# Side-chain replacements in a nanobody against a Sporosarcina DUF1033 protein

Target, a DUF1033 family protein from unclassified Sporosarcina: MYEVVYMKADFEPWWMFEEWREYSVTSKTFTDSQSMQEHLQQLIEEMLPQFDYYEHRKGCFHAFWSDSEKHYCEGCEGDSQIYHGIIVLFNDRPNLS

Starting nanobody (VHH): QVQLQESGGGLVQAGGSLRLSCAASGSTSSIRIMGWYRQAPGKEREFVATISRRGRTAYADSVKGRFTISRDNAKNTVYLQMNSLKPEDTAVYYCAVDTKGSYSPYDDFDYWGQGTQVTVSS

Predicted complex (target, then binder):
């Protein structure tokens, strides 16, 4: 069972902090890799023009961000960068490649 | 530049505990994520735990429930409390920090300490 999770957080998706699912905005599940890959490709293509920066890691973590999207962090030394993340899971674990 | 110094390693019996410390110095205001990695002889370096400035944590499955990472932002120091130690926890433990901006992180951290030996005897 594949899952593609879109999340929004003040950390990149590849850190996988224990509460990371609290930042999930949407998700979609797939039984086969090809359908998952087609959805992932479409999502990336939709997001690329919306953000200034994009990076991916280990085949399953994708981060999109812009310098202008930050939120003030009262317990920090200023603003925190906001990341729009995609995580691809297989059987509830990162789909590493 | 950031310099890291680990301490607290040693020899301990299985079932015992150790607490590691790592103090950061230099350009410490840029530190975002701090973490611990370990390397046993003949093996690749592996992830142990990470902690963000806000205290968000992640652990490797092999140490979850036994190890606790914490940090003191005022002292720029990260700690690893290791309980219920097993012989397979024997390794050199490395402190690491991430200071890179949002546009270019690797899986690897920017700065690494020299390492501290932990030996768990059966």
């Amino acid at each position: 069972m594949y899952e593609v999770v879109y999340m929004k957080a003040d950390f990149e998706p590849w850190w996988m902090f224990e509460e990371w699912r609290e930042y999930s905005v949407t998700s979609k599940t797939f039984t086969d890799s090809q359908s998952m890959q087609e959805h992932l490709q479409q999502l990336i293509e939709e997001m690329l023009p919306q953000f200034d920066y994009y990076e991916h890691r280990k085949g399953c973590f994708h981060a999109f961000w812009s310098d202008s999207e930050k939120h003030y962090c009262e317990g920090c030394e200023g603003d925190s960068q906001i990341y729009h993340g995609i995580i691809v899971l297989f059987n509830d674990r990162p789909n590493l490649s | 530049q950031v310099q890291l110094q680990e301490s607290g390693g040693g020899l301990v019996q299985a079932g015992g505990s150790l607490r590691l410390s790592c103090a950061a110095s230099g350009s410490t205001s840029s530190i975002r994520i701090m973490g611990w990695y370990r390397q046993a002889p003949g093996k690749e370096r592996e992830f142990v735990a990470t902690i963000s400035r806000r205290g968000r944590t992640a652990y490797a499955d092999s140490v979850k429930g036994r190890f606790t990472i914490s940090r003191d932002n005022a002292k720029n120091t990260v700690y690893l409390q290791m309980n219920s130690l097993k012989p397979e926890d024997t390794a050199v433990y490395y402190c690491a920090v991430d200071t890179k901006g949002s546009y270019s992180p690797y899986d690897d951290f920017d700065y690494w300490g020299q390492g501290t030996q932990v030996t768990v005897s059966s």

The site centred on target Trp15 and Phe17, two aromatic residues in a stretch that also carried the acidic loop residues Asp10, Glu12 and Glu18. The binder's first two complementarity-determining regions, CDR1 and CDR2, packed against these rings and paired arginines with target Asp10 and Glu12. CDR3 met target Trp15 and a basic patch formed by target Arg57 and Lys58.

All structures and changes in binding were computational predictions, unconfirmed by measurement. Residues were numbered sequentially along each chain, without an antibody numbering scheme. Every replacement was in the binder, and each mutant was compared with the reference, the best design up to that point.

## CDR1 and CDR2 around target Phe17

The first mutant combined Ser52→Val and Tyr59→Asn in CDR2, where the serine had rested against target Phe17 and the tyrosine against target Glu18. In short, much worse binding was predicted. The complex could not be modelled reliably, so there were no new contacts to interpret, and neither replacement could be singled out.

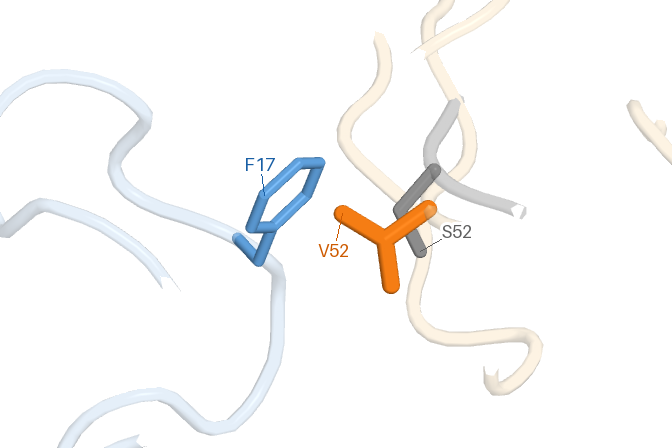
Ser52→Val is shown beside target Phe17, with the old side chain in gray, the new one in orange and the target in blue. Only one of the repeated predictions is pictured each time, with dashes for its possible hydrogen bonds; a bond that most other predictions lack is treated as absent in the text.

Ile33→Thr altered a CDR1 residue that touched both target Trp15 and Phe17. The expectation was that it left binding essentially unchanged, and it was not retained. Thr33 touched only Trp15, while binder Arg32 gained a hydrogen bond to target Tyr83. Reaching both rings from this position was apparently unnecessary.

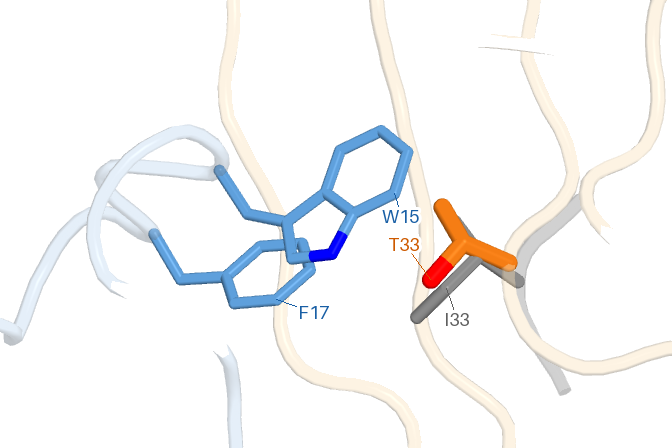
Ile33→Thr is shown with target Trp15 and Phe17.

Ala58→Ile was paired with Tyr59→Asn, changing CDR2 neighbours that lay against target Phe17 and Glu18, respectively. Predicted affinity turned out far lower, and no dependable binding arrangement emerged. Asn59 was a suspect because it had now appeared in two large losses, but it was never tested alone.

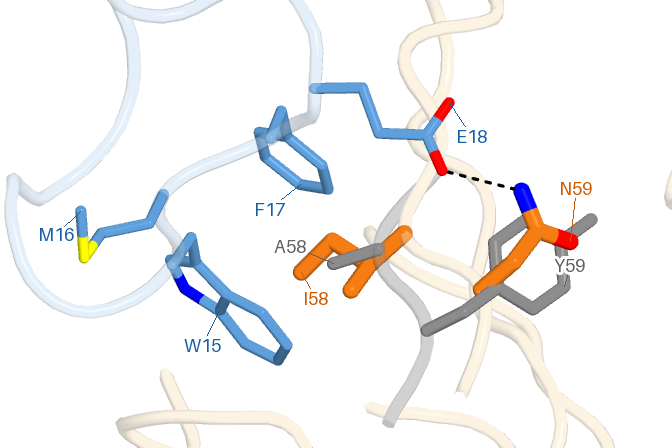
Ala58→Ile and Tyr59→Asn are shown with target Trp15, Met16, Phe17 and Glu18.

## CDR1, CDR3 and the basic patch

Ile33→Val was combined with Tyr103→Arg in CDR3. The isoleucine had spanned target Trp15 and Phe17, whereas the tyrosine only grazed target Glu55. In the model, binding moved upward, and this mutant became the reference. Val33 kept both aromatic contacts, and Arg103 had no stable partner. Binder Arg32 gained a hydrogen bond to target Tyr83, binder Arg56 gained packing and a salt bridge with target Glu19, and binder Asp107 lost its salt bridge to target Lys58. The improvement could not be assigned to either replacement.

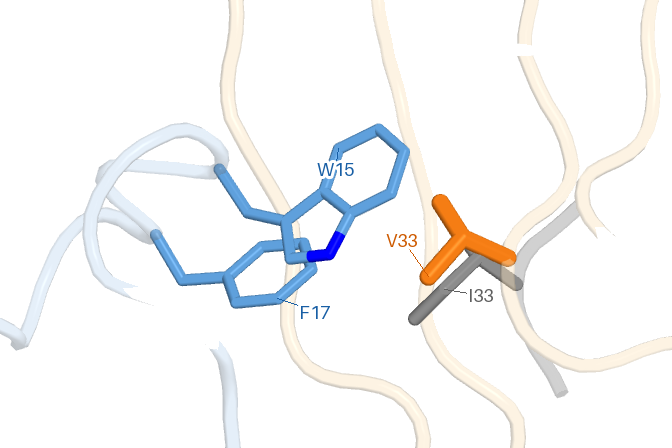
Ile33→Val is shown with target Trp15 and Phe17.

Asp108→Tyr removed a CDR3 acid that lay against target Trp15 and formed salt bridges with target Arg57 and Lys58. The computed verdict on binding was neutral, and Asp108 stayed. The tyrosine packed against all three residues and target Trp14, while binder Arg56 lost its contacts with target Glu19. Broader aromatic packing may have roughly offset the lost charge pairs.

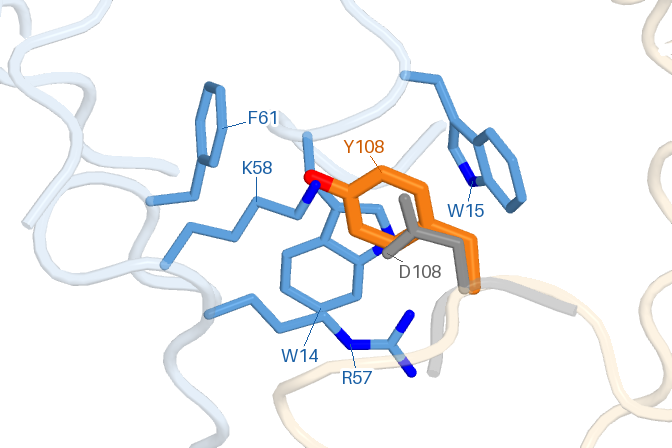
Asp108→Tyr is shown with target Trp14, Trp15, Arg57, Lys58 and Phe61.

Tyr106→Lys changed a CDR3 residue with no persistent target contact. With this replacement applied, binding was predicted to be enhanced, and Lys106 was carried forward. The lysine also lacked a consistent partner, so direct contacts did not explain the gain.

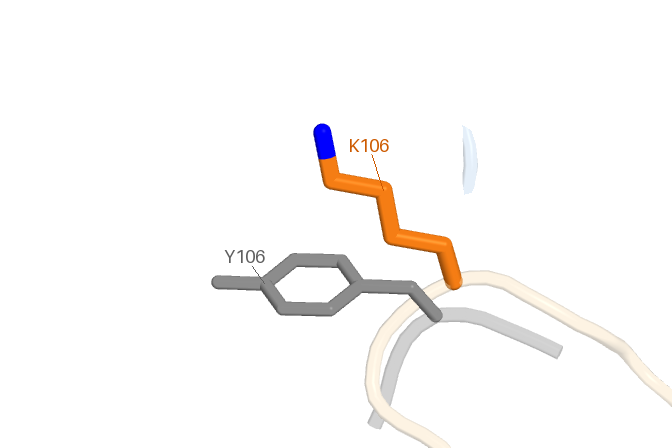
Tyr106→Lys is shown with no target residue near enough to be drawn.

Asp107→Asn neutralized a CDR3 side chain that by then only brushed target Arg57. In brief, no real change in binding was predicted, and the reference stood. Asn107 made the same marginal contact, and binder Arg54 lost its packing against target Cys76. The charge at position 107 seemed to contribute little in this background.

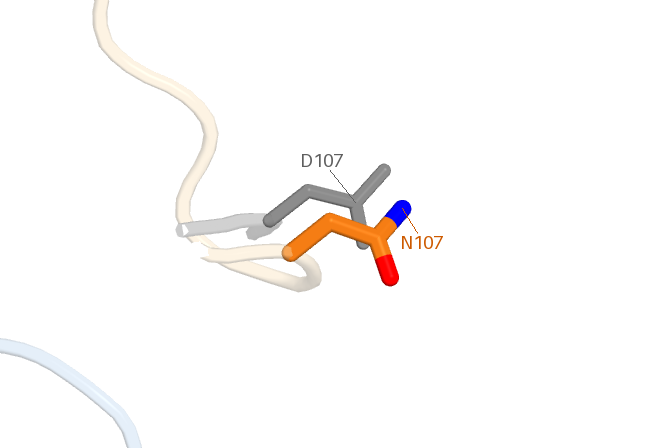
Asp107→Asn is shown with no target residue within drawing range.

## CDR2 along the acidic loop

Ser52→Leu and Thr57→Gln were introduced together in CDR2. The serine had touched target Phe17, and the threonine had shared a backbone-to-backbone hydrogen bond with target Glu18. The pair was expected to weaken binding greatly and was discarded. Both contacts survived, but Asp61 in the binder framework lost its salt bridge to target Arg93. One or both larger side chains may have shifted how the nanobody sat on the target.

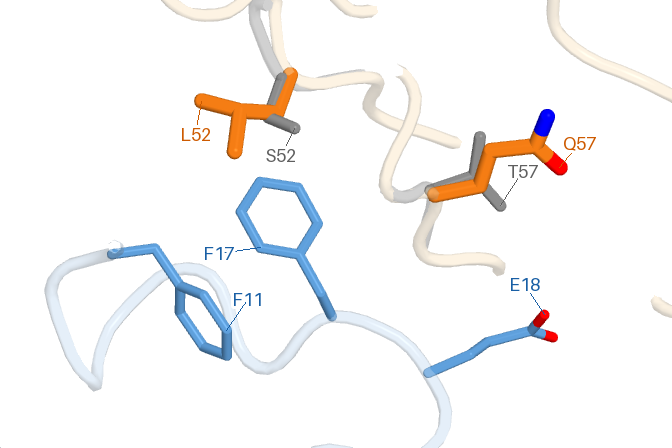
Thr57→Gln and Ser52→Leu are shown with target Phe11, Phe17 and Glu18.

Ser52→Asp changed the same serine beside target Phe17, this time alone. Modelled affinity turned out higher, and the mutant became the reference. Asp52 still lay against Phe17 and gained no new partner, leaving the cause uncertain. A short carboxylate might have helped organize the arginine-rich CDR2 loop while adding little bulk next to the ring.

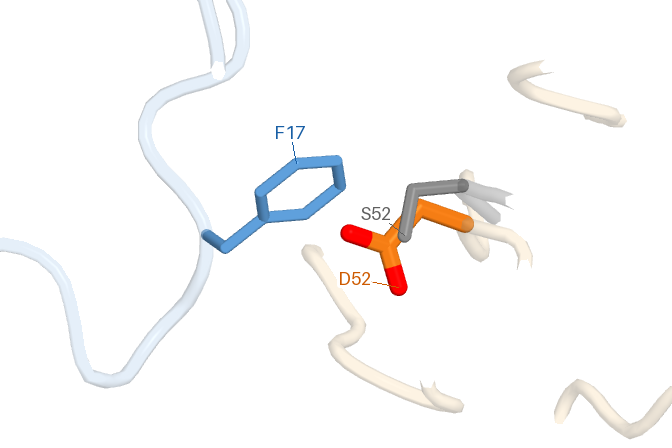
Ser52→Asp is shown beside target Phe17.

Tyr59→Asp was combined with Pro105→Ser in CDR3. The tyrosine had leaned on target Glu18, and the proline had made glancing contact with target Arg57. Relative to the reference, computed binding moved neither up nor down, and neither replacement was kept. Neither new residue engaged the target consistently. The Tyr59 ring thus appeared dispensable here, suggesting that its removal alone did not account for the earlier Asn59 results.

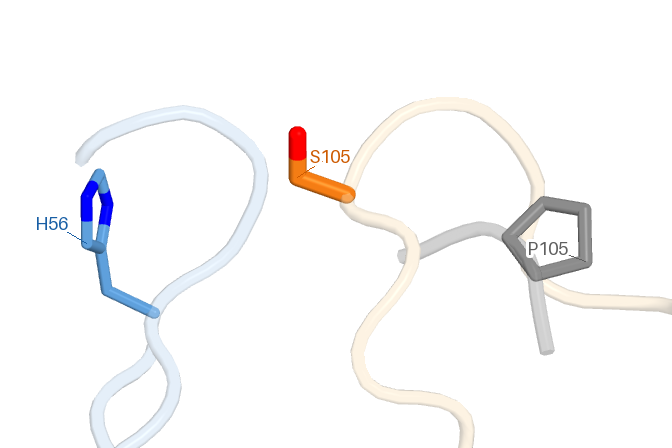
Pro105→Ser is shown near target His56, with the previous binder superimposed on the new pose.

## The aromatic centre and its surroundings

Val33→Ile restored the original residue against target Trp15 and Phe17, alongside Lys100→Ser at a CDR3 position without a stable target contact. The predicted verdict on binding was neutral, and the reference was unchanged. Ile33 touched both rings, and Ser100 remained unengaged. Valine and isoleucine seemed interchangeable, which hinted, without establishing it, that Arg103 had contributed to the earlier gain.

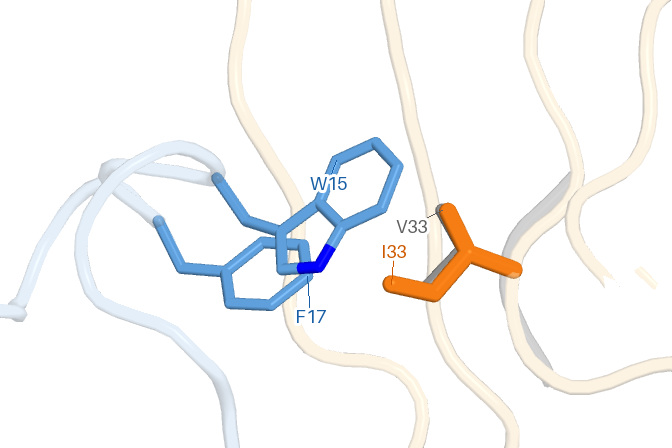
Val33→Ile is shown with target Trp15 and Phe17.

Asp52→Gln and Phe109→Tyr altered the CDR2 contact with target Phe17 and a CDR3 contact with target Trp15, respectively. With both applied, predicted binding was sharply reduced. Both contacts persisted, Gln52 added a hydrogen bond to the backbone of target Asp10, and binder Thr50 reached Phe17, while binder Arg53 lost contact with target Cys76. Losing the short acid at position 52, or placing a hydroxyl near Trp15, may have outweighed the added contacts.

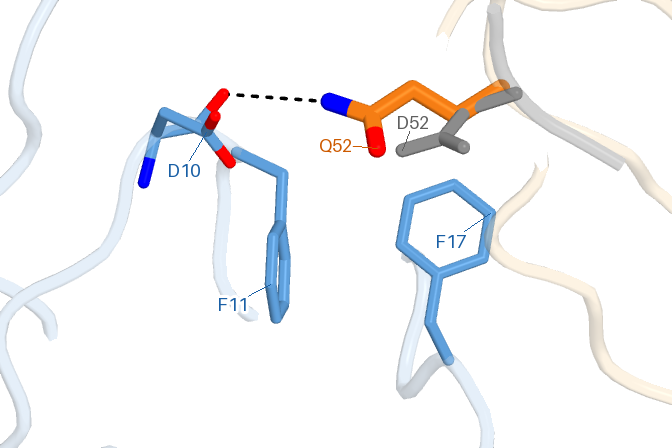
Asp52→Gln is shown with target Asp10, Phe11 and Phe17.

Val33→Asp was paired with Asp98→Phe in CDR3. Both old residues had contacted target Trp15, and the valine also met target Phe17. In short, the prediction was much worse binding. Both new residues touched Trp15, but Asp33 lost Phe17, which binder Thr50 now contacted. Burying a charge against an aromatic surface could have been costly, as could crowding by Phe98; the two effects were not separated.

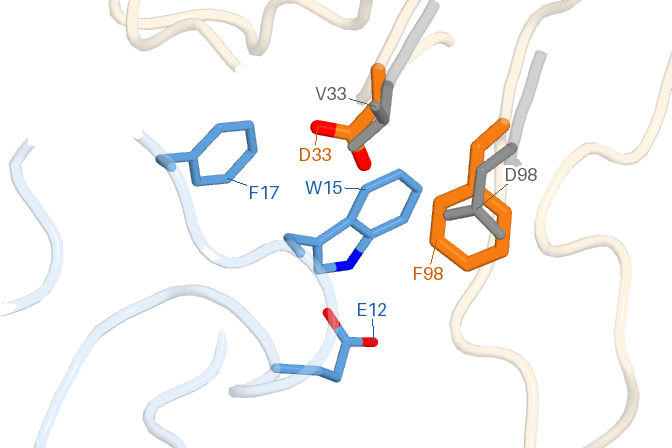
Val33→Asp and Asp98→Phe are shown with target Glu12, Trp15 and Phe17.

Asp52→Trp and Thr57→Leu replaced the residue resting on target Phe17 and the one bonded to the backbone of target Glu18. The expectation from modelling was that they weakened binding severely. No trustworthy complex was obtained. An indole may have been too large for position 52, in line with the leucine and glutamine mutants, although each carried a second replacement.

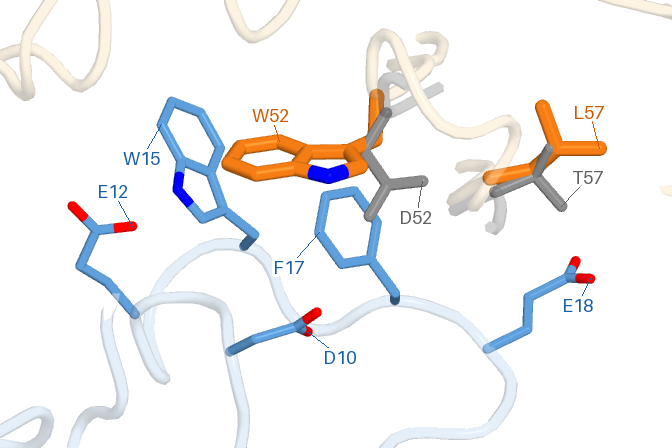
Asp52→Trp and Thr57→Leu are shown with target Asp10, Glu12, Trp15, Phe17 and Glu18.

Ser102→Asp changed a CDR3 residue that skimmed target Trp65. Computed affinity turned out about the same, and the serine was kept. Asp102 made no lasting target contact, suggesting that this edge of the site mattered little.

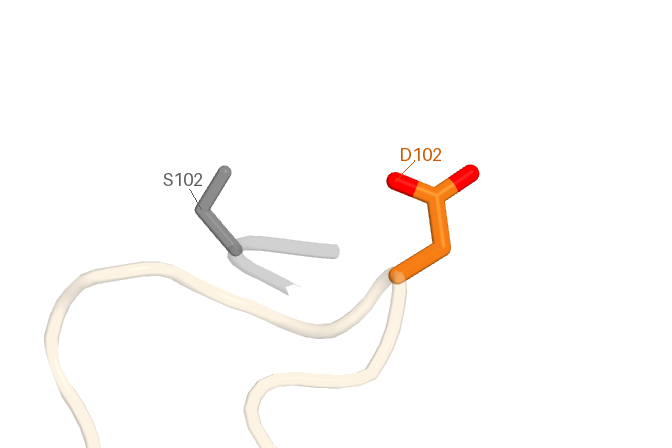
Ser102→Asp is shown with the previous binder superimposed on the new pose and no target residue close enough to draw.

Ala58→Lys and Phe109→Met changed residues lying against target Phe17 and Trp15, respectively. According to the model, binding moved upward, and both entered the reference. Binder Lys58 reached target Met16 as well as Phe17, and Met109 retained Trp15. Target Glu18 gained a backbone hydrogen bond from binder Tyr59 and a salt bridge with binder framework Lys64, while binder Val33 lost Phe17. Long, flexible side chains may have fitted this surface better, though neither replacement was isolated.

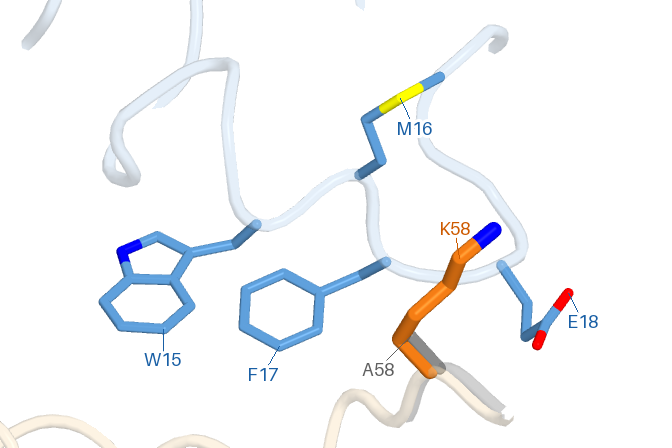
Ala58→Lys is shown with target Trp15, Met16, Phe17 and Glu18.

Val33→Tyr was combined with Asp108→Glu. Both old residues had touched target Trp15, and the aspartate also formed a salt bridge with target Lys58. The computed verdict on binding was strongly unfavorable, and the reference stood. Tyr33 contacted target Phe11, Trp15 and Phe17 and hydrogen-bonded to target Glu12, but Glu108 merely grazed target Arg57. The large ring may have displaced CDR3, or the longer acid may have fitted poorly.

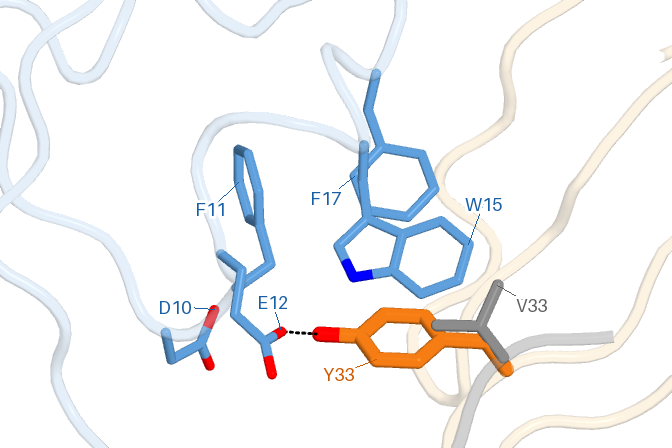
Val33→Tyr is shown with target Asp10, Phe11, Glu12, Trp15 and Phe17.

## The whole interface

The best design carried Ile33→Val, Ser52→Asp, Ala58→Lys, Tyr103→Arg, Tyr106→Lys and Phe109→Met. It was predicted to bind far better than the starting nanobody, and its interface was modelled with confidence.

Final nanobody: QVQLQESGGGLVQAGGSLRLSCAASGSTSSIRVMGWYRQAPGKEREFVATIDRRGRTKYADSVKGRFTISRDNAKNTVYLQMNSLKPEDTAVYYCAVDTKGSRSPKDDMDYWGQGTQVTVSS

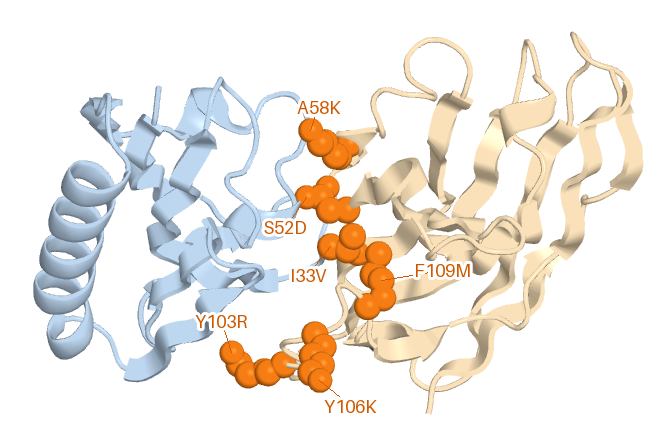
The final complex is shown with the target in pale blue, the binder in pale orange and the side chains that differ from the start as orange spheres.

The predictions favored a binder that covered target Trp15 and Phe17 and met the surrounding acids with basic side chains. Binder Val33, Asp98, Asp108 and Met109 lay against Trp15, while binder Asp52, Arg56 and Lys58 lay against Phe17. Salt bridges joined binder Arg32 to target Glu12, binder Arg54 and Arg56 to target Asp10, binder Lys64 to target Glu18, and binder Asp61 to target Arg93, although none of these binder residues was varied. Binder positions 57 and 59 added backbone hydrogen bonds to target Glu18.

The favored side chains were a compact, uncharged residue at position 33, aspartate at 52, lysine at 106, and lysine at 58 together with methionine at 109. Arg103 was favored in combination with Val33. Position 108 accepted aspartate or tyrosine, both of which reached target Trp15 and Lys58, and positions 102 and 107 tolerated a change in charge. On the weaker evidence of double mutants, the predictions argued against hydrophobic or longer residues at 52, aspartate or tyrosine at 33, and asparagine at 59. Overall, they favored a close fit around the two target rings over simply adding contacts.